User: A tryptophan in a loop, next to helices rich in acidic and aromatic residues, marks a site on a putative HNHc nuclease from Enterococcus malodoratus. What suits a nanobody binding there?

The target sequence, possibly a single domain, is AQAFNPNKITRPQQKIAHALIRDIDSYTDNEWFIQNTEDDLKIKFCIDRGLPYEQLFSLSNCSKDLATQFISWLVEYCFHYDIPFDGKDLHLVHDMNRKMFLSALHNR

The starting nanobody is QVQLQESGGGLVQAGGSLRLSCAASGSLLLAFDVGWYRQAPGKQRELVAHSISPSIIKYADSVKGRFTISRDNAKNTVYLQMNSLKPEDTAVYYCNADNSPSSGSRYDYWGQGTQVTVSS

Folding the sequences together gives this model.
């Protein structure tokens, strides 16, 4: 449908999103699987942004713009909760994504 | 607008159990980072348990293995099950709901607290 952005999530975006989710999952004392952590984070992100969450977006085939927003949100999440994450993965995103991340961090 | 109401505190003997409840109204707790904090007289308020989501949970080292945070989304309520209570657990327990990180702490809400007293 025309609602879909023809610009898809890039492989670097996929890698950093999954790495951040793994870092957040390592923070938890819960014995749930990592997929539950990913789904919970997507739900929370969607609610925060006023997006539908009954059918969650996929990190394998979502729009590039949505992925950029989600990655920025994940970074803010880690800073807020003092969750350590590997900043080296941020080099895998485009300069535009990095500028958006820095702007989001300064708004915190 | 979120309003939080704690209940379930009281006096209990060491080794006993209590279950605290925090009922929310005005918005869904699913979207919130919820936590339990406690403050003993003359001490700083400290984190007890933190439920960033139903699956992302963190405990203070002093309560790990004894306390369990959980949620009931249908009742819009979060719980703290406290087992093997010690006199050191005596404090006012507060429920907190925070909708960070993307918006900051615009919806950082606190309940009024419930007293837990653990006697020897």
């Amino acid at each position: 449908a025309q609602a879909f952005n023809p610009n898809k999530i890039t492989r670097p975006q996929q890698k950093i999103a999954h790495a951040l989710i793994r870092d957040i999952d390592s923070y938890t004392d819960n014995e749930w699987f990592i997929q539950n952590t990913e789904d919970d984070l997507k739900i929370k992100f969607c609610i925060d942004r006023g997006l539908p969450y009954e059918q969650l977006f996929s990190l394998s085939n979502c729009s590039k713009d949505l992925a950029t927003q989600f990655i920025s949100w994940l970074v803010e999440y880690c800073f807020h909760y003092d969750i350590p994450f590997d900043g080296k993965d941020l080099h895998l995103v485009h300069d535009m994504n990095r500028k958006m991340f820095l702007s989001a961090l300064h708004n915190r | 607008q979120v309003q939080l109401q704690e209940s379930g505190g009281g006096l209990v003997q060491a080794g006993g159990s209590l279950r605290l409840s925090c009922a929310a109204s005005g918005s869904l707790l699913l979207a919130f980072d919820v936590g339990w904090y406690r403050q003993a007289p003359g001490k700083q308020r400290e984190l007890v348990a933190h439920s960033i989501s139903p699956s992302i949970i963190k405990y203070a080292d002093s309560v790990k293995g004894r306390f369990t945070i959980s949620r009931d989304n249908a009742k819009n309520t979060v719980y703290l099950q406290m087992n093997s209570l010690k006199p050191e657990d005596t404090a006012v327990y507060y429920c907190n709901a925070d909708n960070s990180p993307s918006s900051g702490s615009r919806y950082d809400y606190w309940g009024q607290g419930t007293q837990v007293t653990v006697s020897s």

Expert: All structures and binding effects here are computed, not measured. Numbering is sequential along each chain, not by an antibody scheme. Each mutant is compared with the template, the best design so far, and the first template has no reliably predicted binding mode.

User: What does I52→L + S53→A do in the nanobody's CDR2?

Expert: Predicted affinity rises, and this becomes the template. A pose emerges with L52 against target Y77 and Y81, and A53 against target D40. Leucine plausibly suits those aromatic rings, though neither replacement is tested alone.

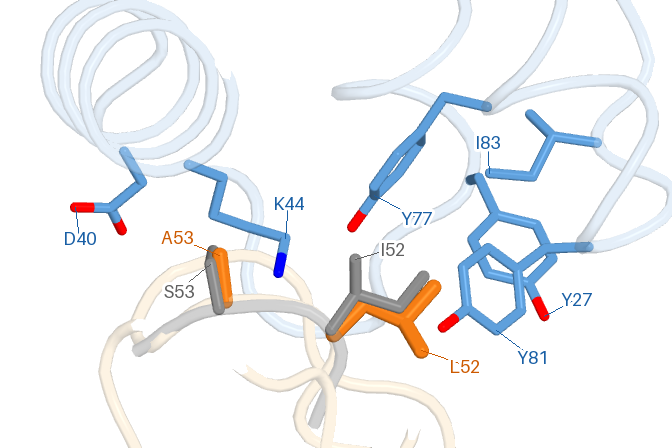
I52→L + S53→A near target D40, Y77 and Y81, with old side chains gray, new ones orange and target residues blue. These views use one predicted model apiece and draw its polar contacts as dashes; the text follows the consensus of the predictions, so the two can differ.

User: And P54→E + K58→R + R106→E?

Expert: The mutant is predicted to bind more weakly. E54 only grazes target N30 and D40, where proline nestled against D40, possibly because like charges repel. R58 lacks lysine's hydrogen bond to the target Y27 backbone. In CDR3, E106 loses a faint touch on target H80, and S103 releases target D48.

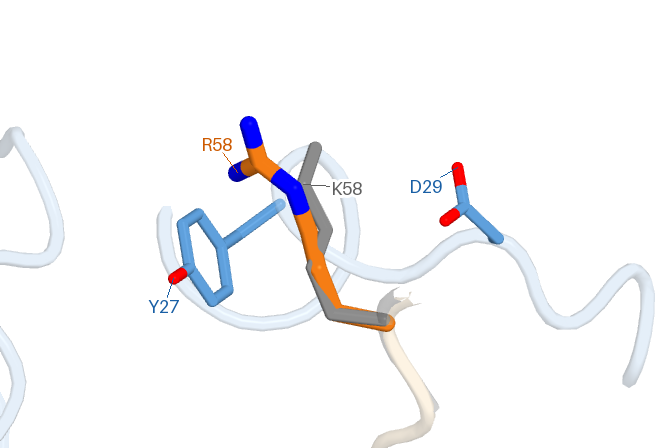
K58→R beside target Y27 and D29.

User: What about A53→S + K58→R?

Expert: This is expected to hurt. The template sets A53 against target D40 and bonds K58 to target Y27, but the mutant has no dependable pose to explain the loss.

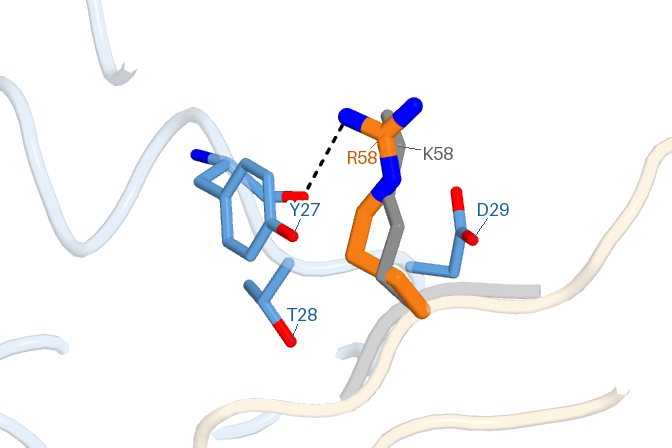
K58→R with target Y27, T28 and D29.

User: How does I57→F + Y59→W fare?

Expert: It scores below the template in the predictions. Both original CDR2 residues hydrogen-bond through their backbones to the target loop at T28 and D29. With the larger side chains, the nanobody's placement becomes uncertain.

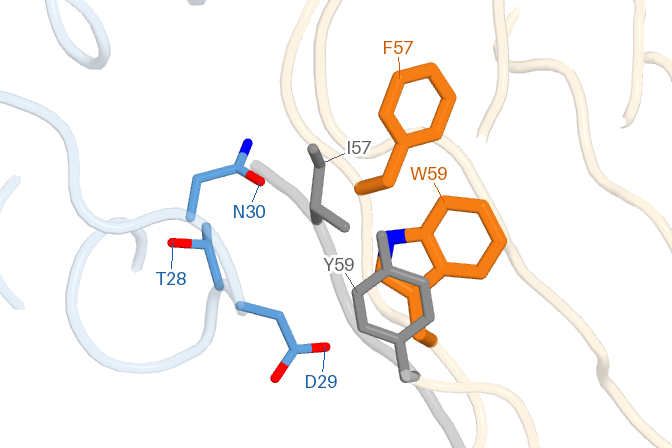
I57→F + Y59→W by target T28, D29 and N30.

User: Then F32→N + D33→V + K58→Y?

Expert: Predicted affinity falls sharply, with no clear pose. In CDR1, F32 only brushes target K44, but D33 forms a salt bridge with it and hydrogen-bonds to target Y81. Valine can do neither, and K58's bond to target Y27 may also be missed.

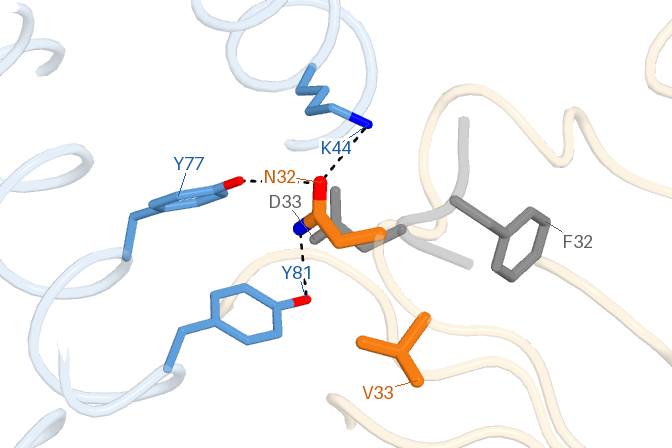
F32→N + D33→V near target K44, Y77 and Y81.

User: What happens with A31→Y + L52→Y + G104→R?

Expert: The combination is predicted to be very damaging, and no convincing pose remains. A31 lies close to target K44 and I47, and L52 meets target Y77 and Y81, so tyrosines might crowd either spot. G104 has no lasting contact to lose.

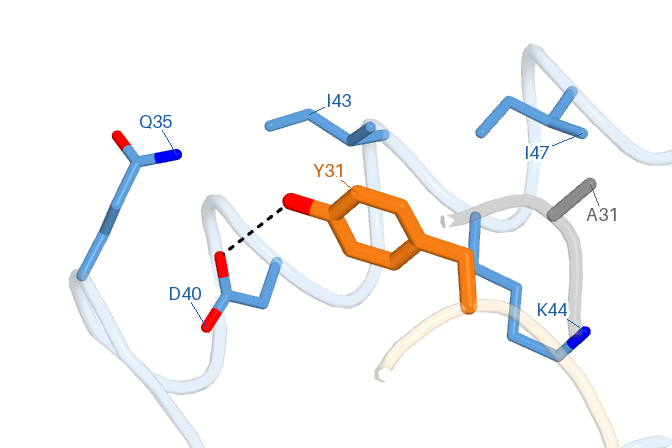
A31→Y near target D40, I43, K44 and I47.

User: And I57→W + K58→R?

Expert: This is expected to be a stronger binder and becomes the template. W57 keeps the backbone pairing with target D29, while its other backbone bond moves from T28 to N30. R58 gives up the bond to target Y27 but stays against it and forms a salt bridge with D29. Nanobody A53 and P54 gain contact with target K44, and P54 with I43, though S55 loses its bonds to target T28 and N36. Arginine also appears in two mutants predicted to be weaker, so context may matter.

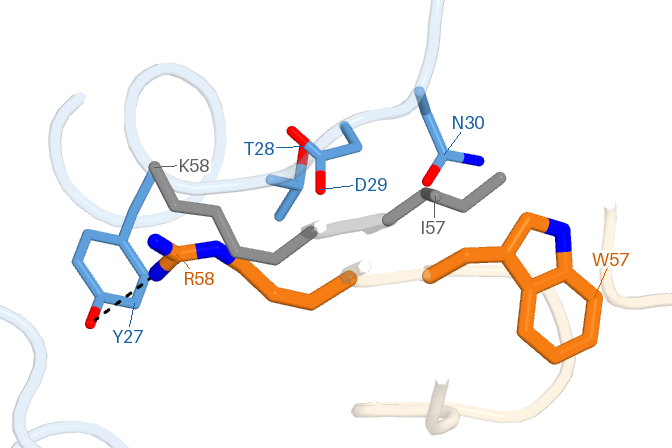
I57→W + K58→R along target Y27, T28, D29 and N30.

User: What does I56→M + Y59→L + S102→G bring?

Expert: It is predicted to be advantageous, and all three replacements enter the template. Like isoleucine, M56 lies among target T28, W32, D40 and L41, but it trades T37 for N30; its flexibility may suit this hollow. L59 keeps the backbone bond to target D29, and G102 sheds only glancing contacts. Nanobody R58 loses its salt bridge, so the contacts do not readily explain the gain.

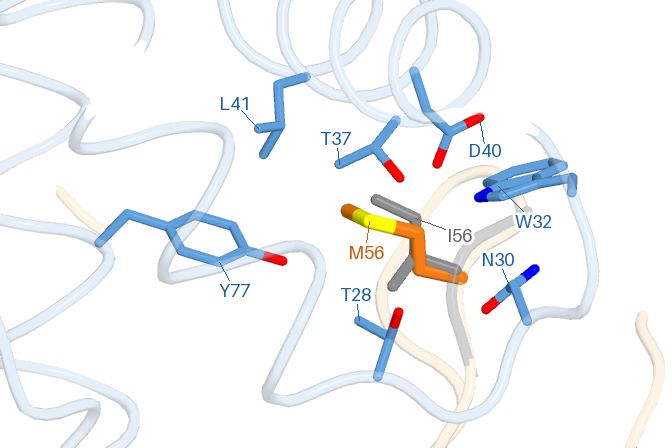
I56→M among target T28, N30, W32, T37, D40 and L41.

User: How about L59→F + S100→W?

Expert: Predicted affinity falls. F59 adds contact with target D29, and W100 in CDR3 spreads over target K44, E76, Y77 and H80. However, serine's hydrogen bond to target D48 disappears, as does nanobody L52's contact with target Y27. The added bulk apparently does not compensate.

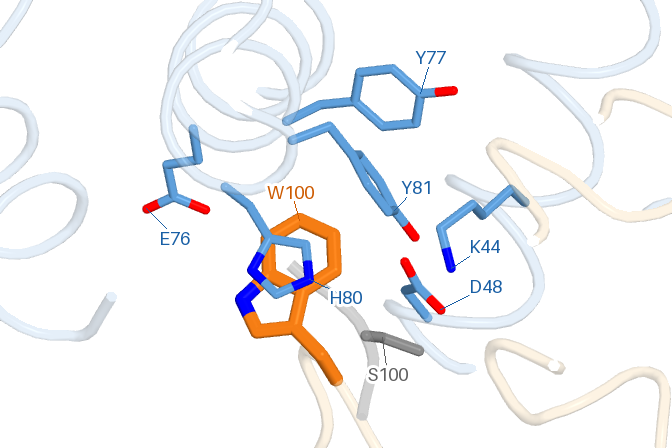
S100→W near target K44, D48, E76, Y77 and H80.

User: And R58→W + S100→H?

Expert: The pair is expected to hurt. Arginine bonds to the target Y27 backbone in this template; W58 also bonds to Y27 and adds contact with T28, D29 and Y81. H100 leans on target H80 but loses the D48 bond. That recurring loss suggests a small hydroxyl suits position 100.

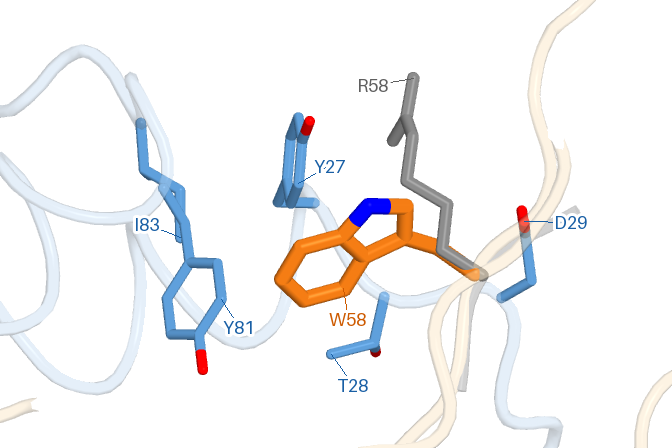
R58→W with target Y27, T28, D29 and Y81.

User: What of R58→Y + P101→I + G102→D?

Expert: It scores far below the template in the predictions. Y58 scarcely reaches target Y27. I101 touches target W73, Y77 and H80 but lacks proline's backbone bond to W73, and D102 finds no stable partner. Nanobody M56 and W57 also lose contacts, suggesting a wider loosening.

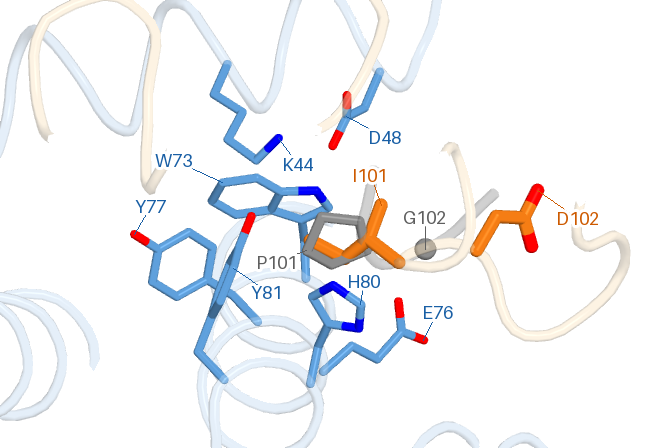
P101→I + G102→D near target D48, W73, Y77 and H80.

User: Where does D33→I + G102→F land?

Expert: It is expected to be a weaker binder. F102 reaches target W73, E76 and Y77, where glycine only skims R49. But I33 cannot make aspartate's hydrogen bond to target Y81, which may outweigh that gain.

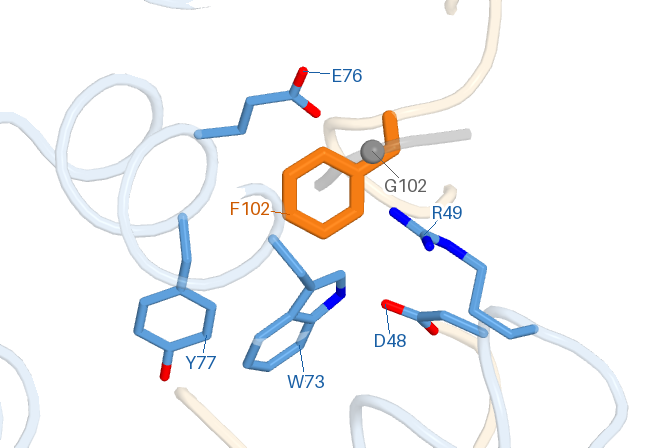
G102→F near target R49, W73, E76 and Y77.

User: And R58→Y + L59→F?

Expert: Predicted affinity drops steeply, and the pose is unresolved. In the template these residues hydrogen-bond to target Y27 and D29. Every mutant with Y58 has a much poorer prediction, although each carries other replacements.

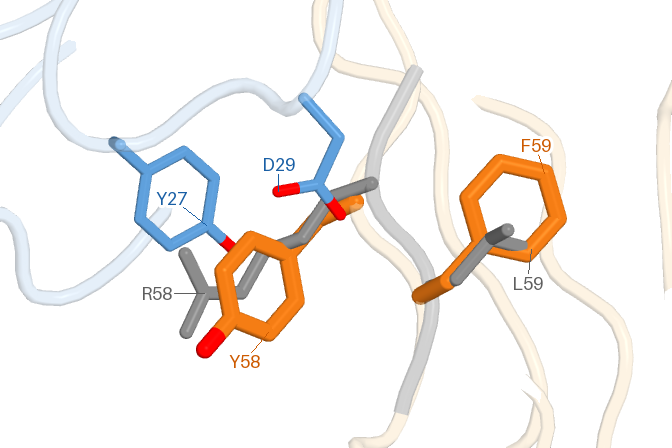
R58→Y + L59→F overlaid on the template's pose, by target Y27 and D29.

User: What does D33→Y + D98→L do?

Expert: It is predicted to be highly damaging, leaving no trustworthy pose. Nanobody D33 hydrogen-bonds to target Y81, and D98 in CDR3 to target H80. Removing both carboxylates probably costs the polar hold on that helix.

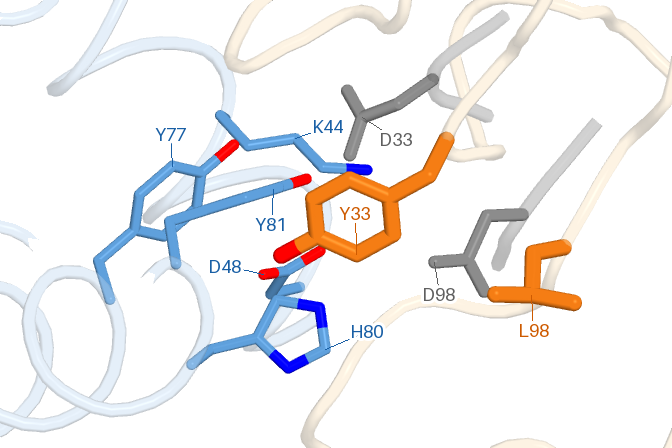
D33→Y + D98→L near target K44, H80 and Y81.

User: Then P54→Y + W57→S?

Expert: This is expected to hurt badly. Y54 gains a backbone bond to target D40 but loses proline's contact with K44. S57 keeps the backbone bonds to target D29 and N30 without tryptophan's broad surface against them, so those bonds alone seem insufficient.

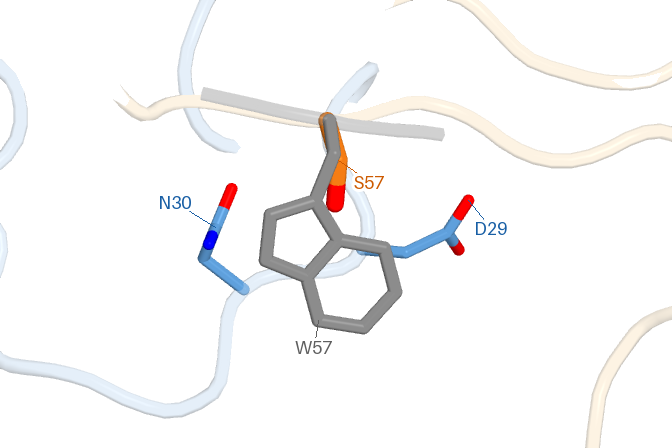
W57→S beside target D29 and N30.

User: How does P54→L + M56→H compare?

Expert: Predicted affinity falls a long way. L54 retains only target I43 from proline's three partners. H56 hydrogen-bonds to target T37 and D40 but leaves W32 and L41, which likely prefer a nonpolar neighbor.

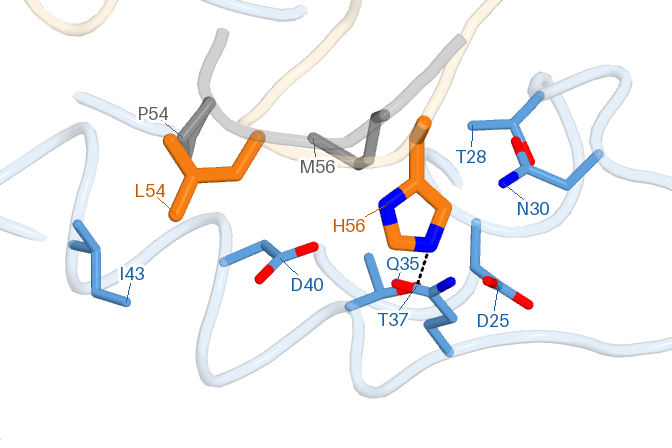
P54→L + M56→H near target T28, N30, T37, D40 and I43.

User: What about D33→S + D98→N + N99→S?

Expert: A much weaker binder is expected. S33 still bonds to target Y81, but N98 loses target H80, which S99 merely brushes. The two negative charges may matter, beyond simple polarity.

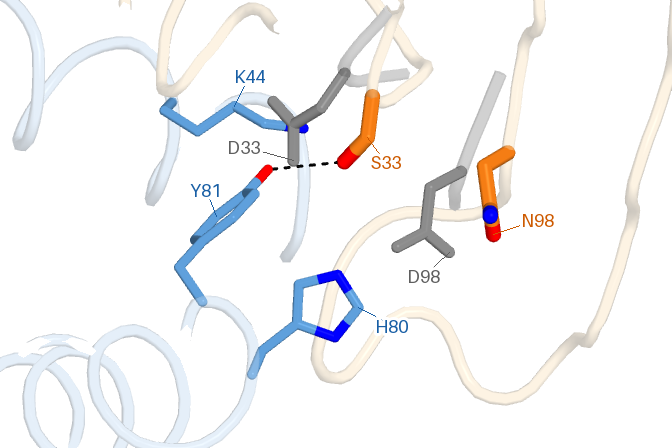
D33→S + D98→N near target K44, H80 and Y81.

User: And A53→S + W57→I?

Expert: Restoring these starting residues is predicted to be very damaging. S53 bonds to target D40 instead of resting on K44, and I57 keeps only the backbone pairing with target D29. Nanobody P54 loses target D40 and I43, and M56 loses W32, suggesting that CDR2 sits less snugly.

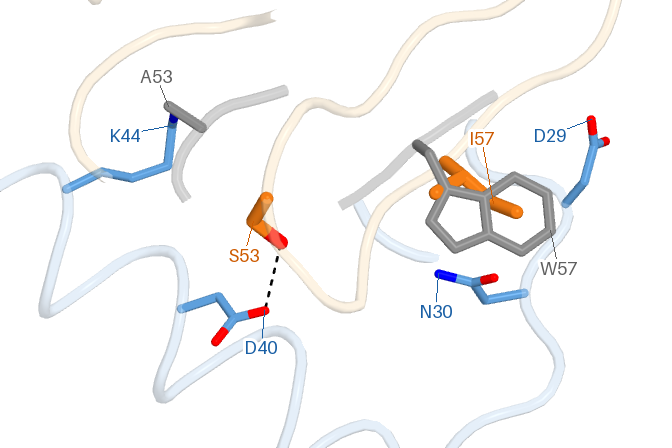
A53→S + W57→I with target D29, N30, D40 and K44.

User: Which design comes out best?

Expert: The template carrying I52→L + S53→A + I56→M + I57→W + K58→R + Y59→L + S102→G. It is predicted to bind far better than the start, with moderate confidence in the interface.

Its sequence is QVQLQESGGGLVQAGGSLRLSCAASGSLLLAFDVGWYRQAPGKQRELVAHSLAPSMWRLADSVKGRFTISRDNAKNTVYLQMNSLKPEDTAVYYCNADNSPGSGSRYDYWGQGTQVTVSS

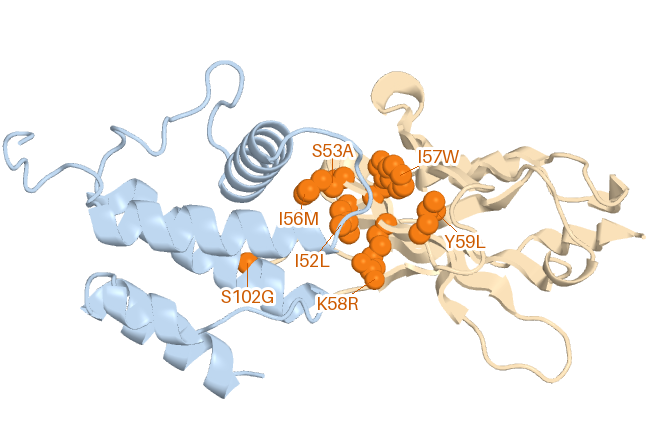
The final complex, with the target pale blue, the nanobody pale orange and side chains that differ from the start as orange spheres.

User: What does this target want from a binder?

Expert: The predictions favor an interface led by CDR2, though grouped replacements leave individual credit uncertain. Leucine at 52 meets target Y27 and Y81, while compact A53 and P54 fit the helix bearing D40, I43 and K44. S55 bonds to target D40, and nonpolar M56 reaches W32 and L41. A broad W57, hydrogen-bonding R58 and aliphatic L59 follow the target loop from Y27 to N30, where framework K64 forms a salt bridge with D29.

Elsewhere, the predictions favor aspartates at 33 and 98 for target Y81 and H80, serine at 100 for target D48, and proline at 101 against target Y77 and H80. They disfavor removing those acids, replacing P54, shrinking W57, making 53 or 56 polar, and putting aromatics at 58 or 100, even when new contacts appear.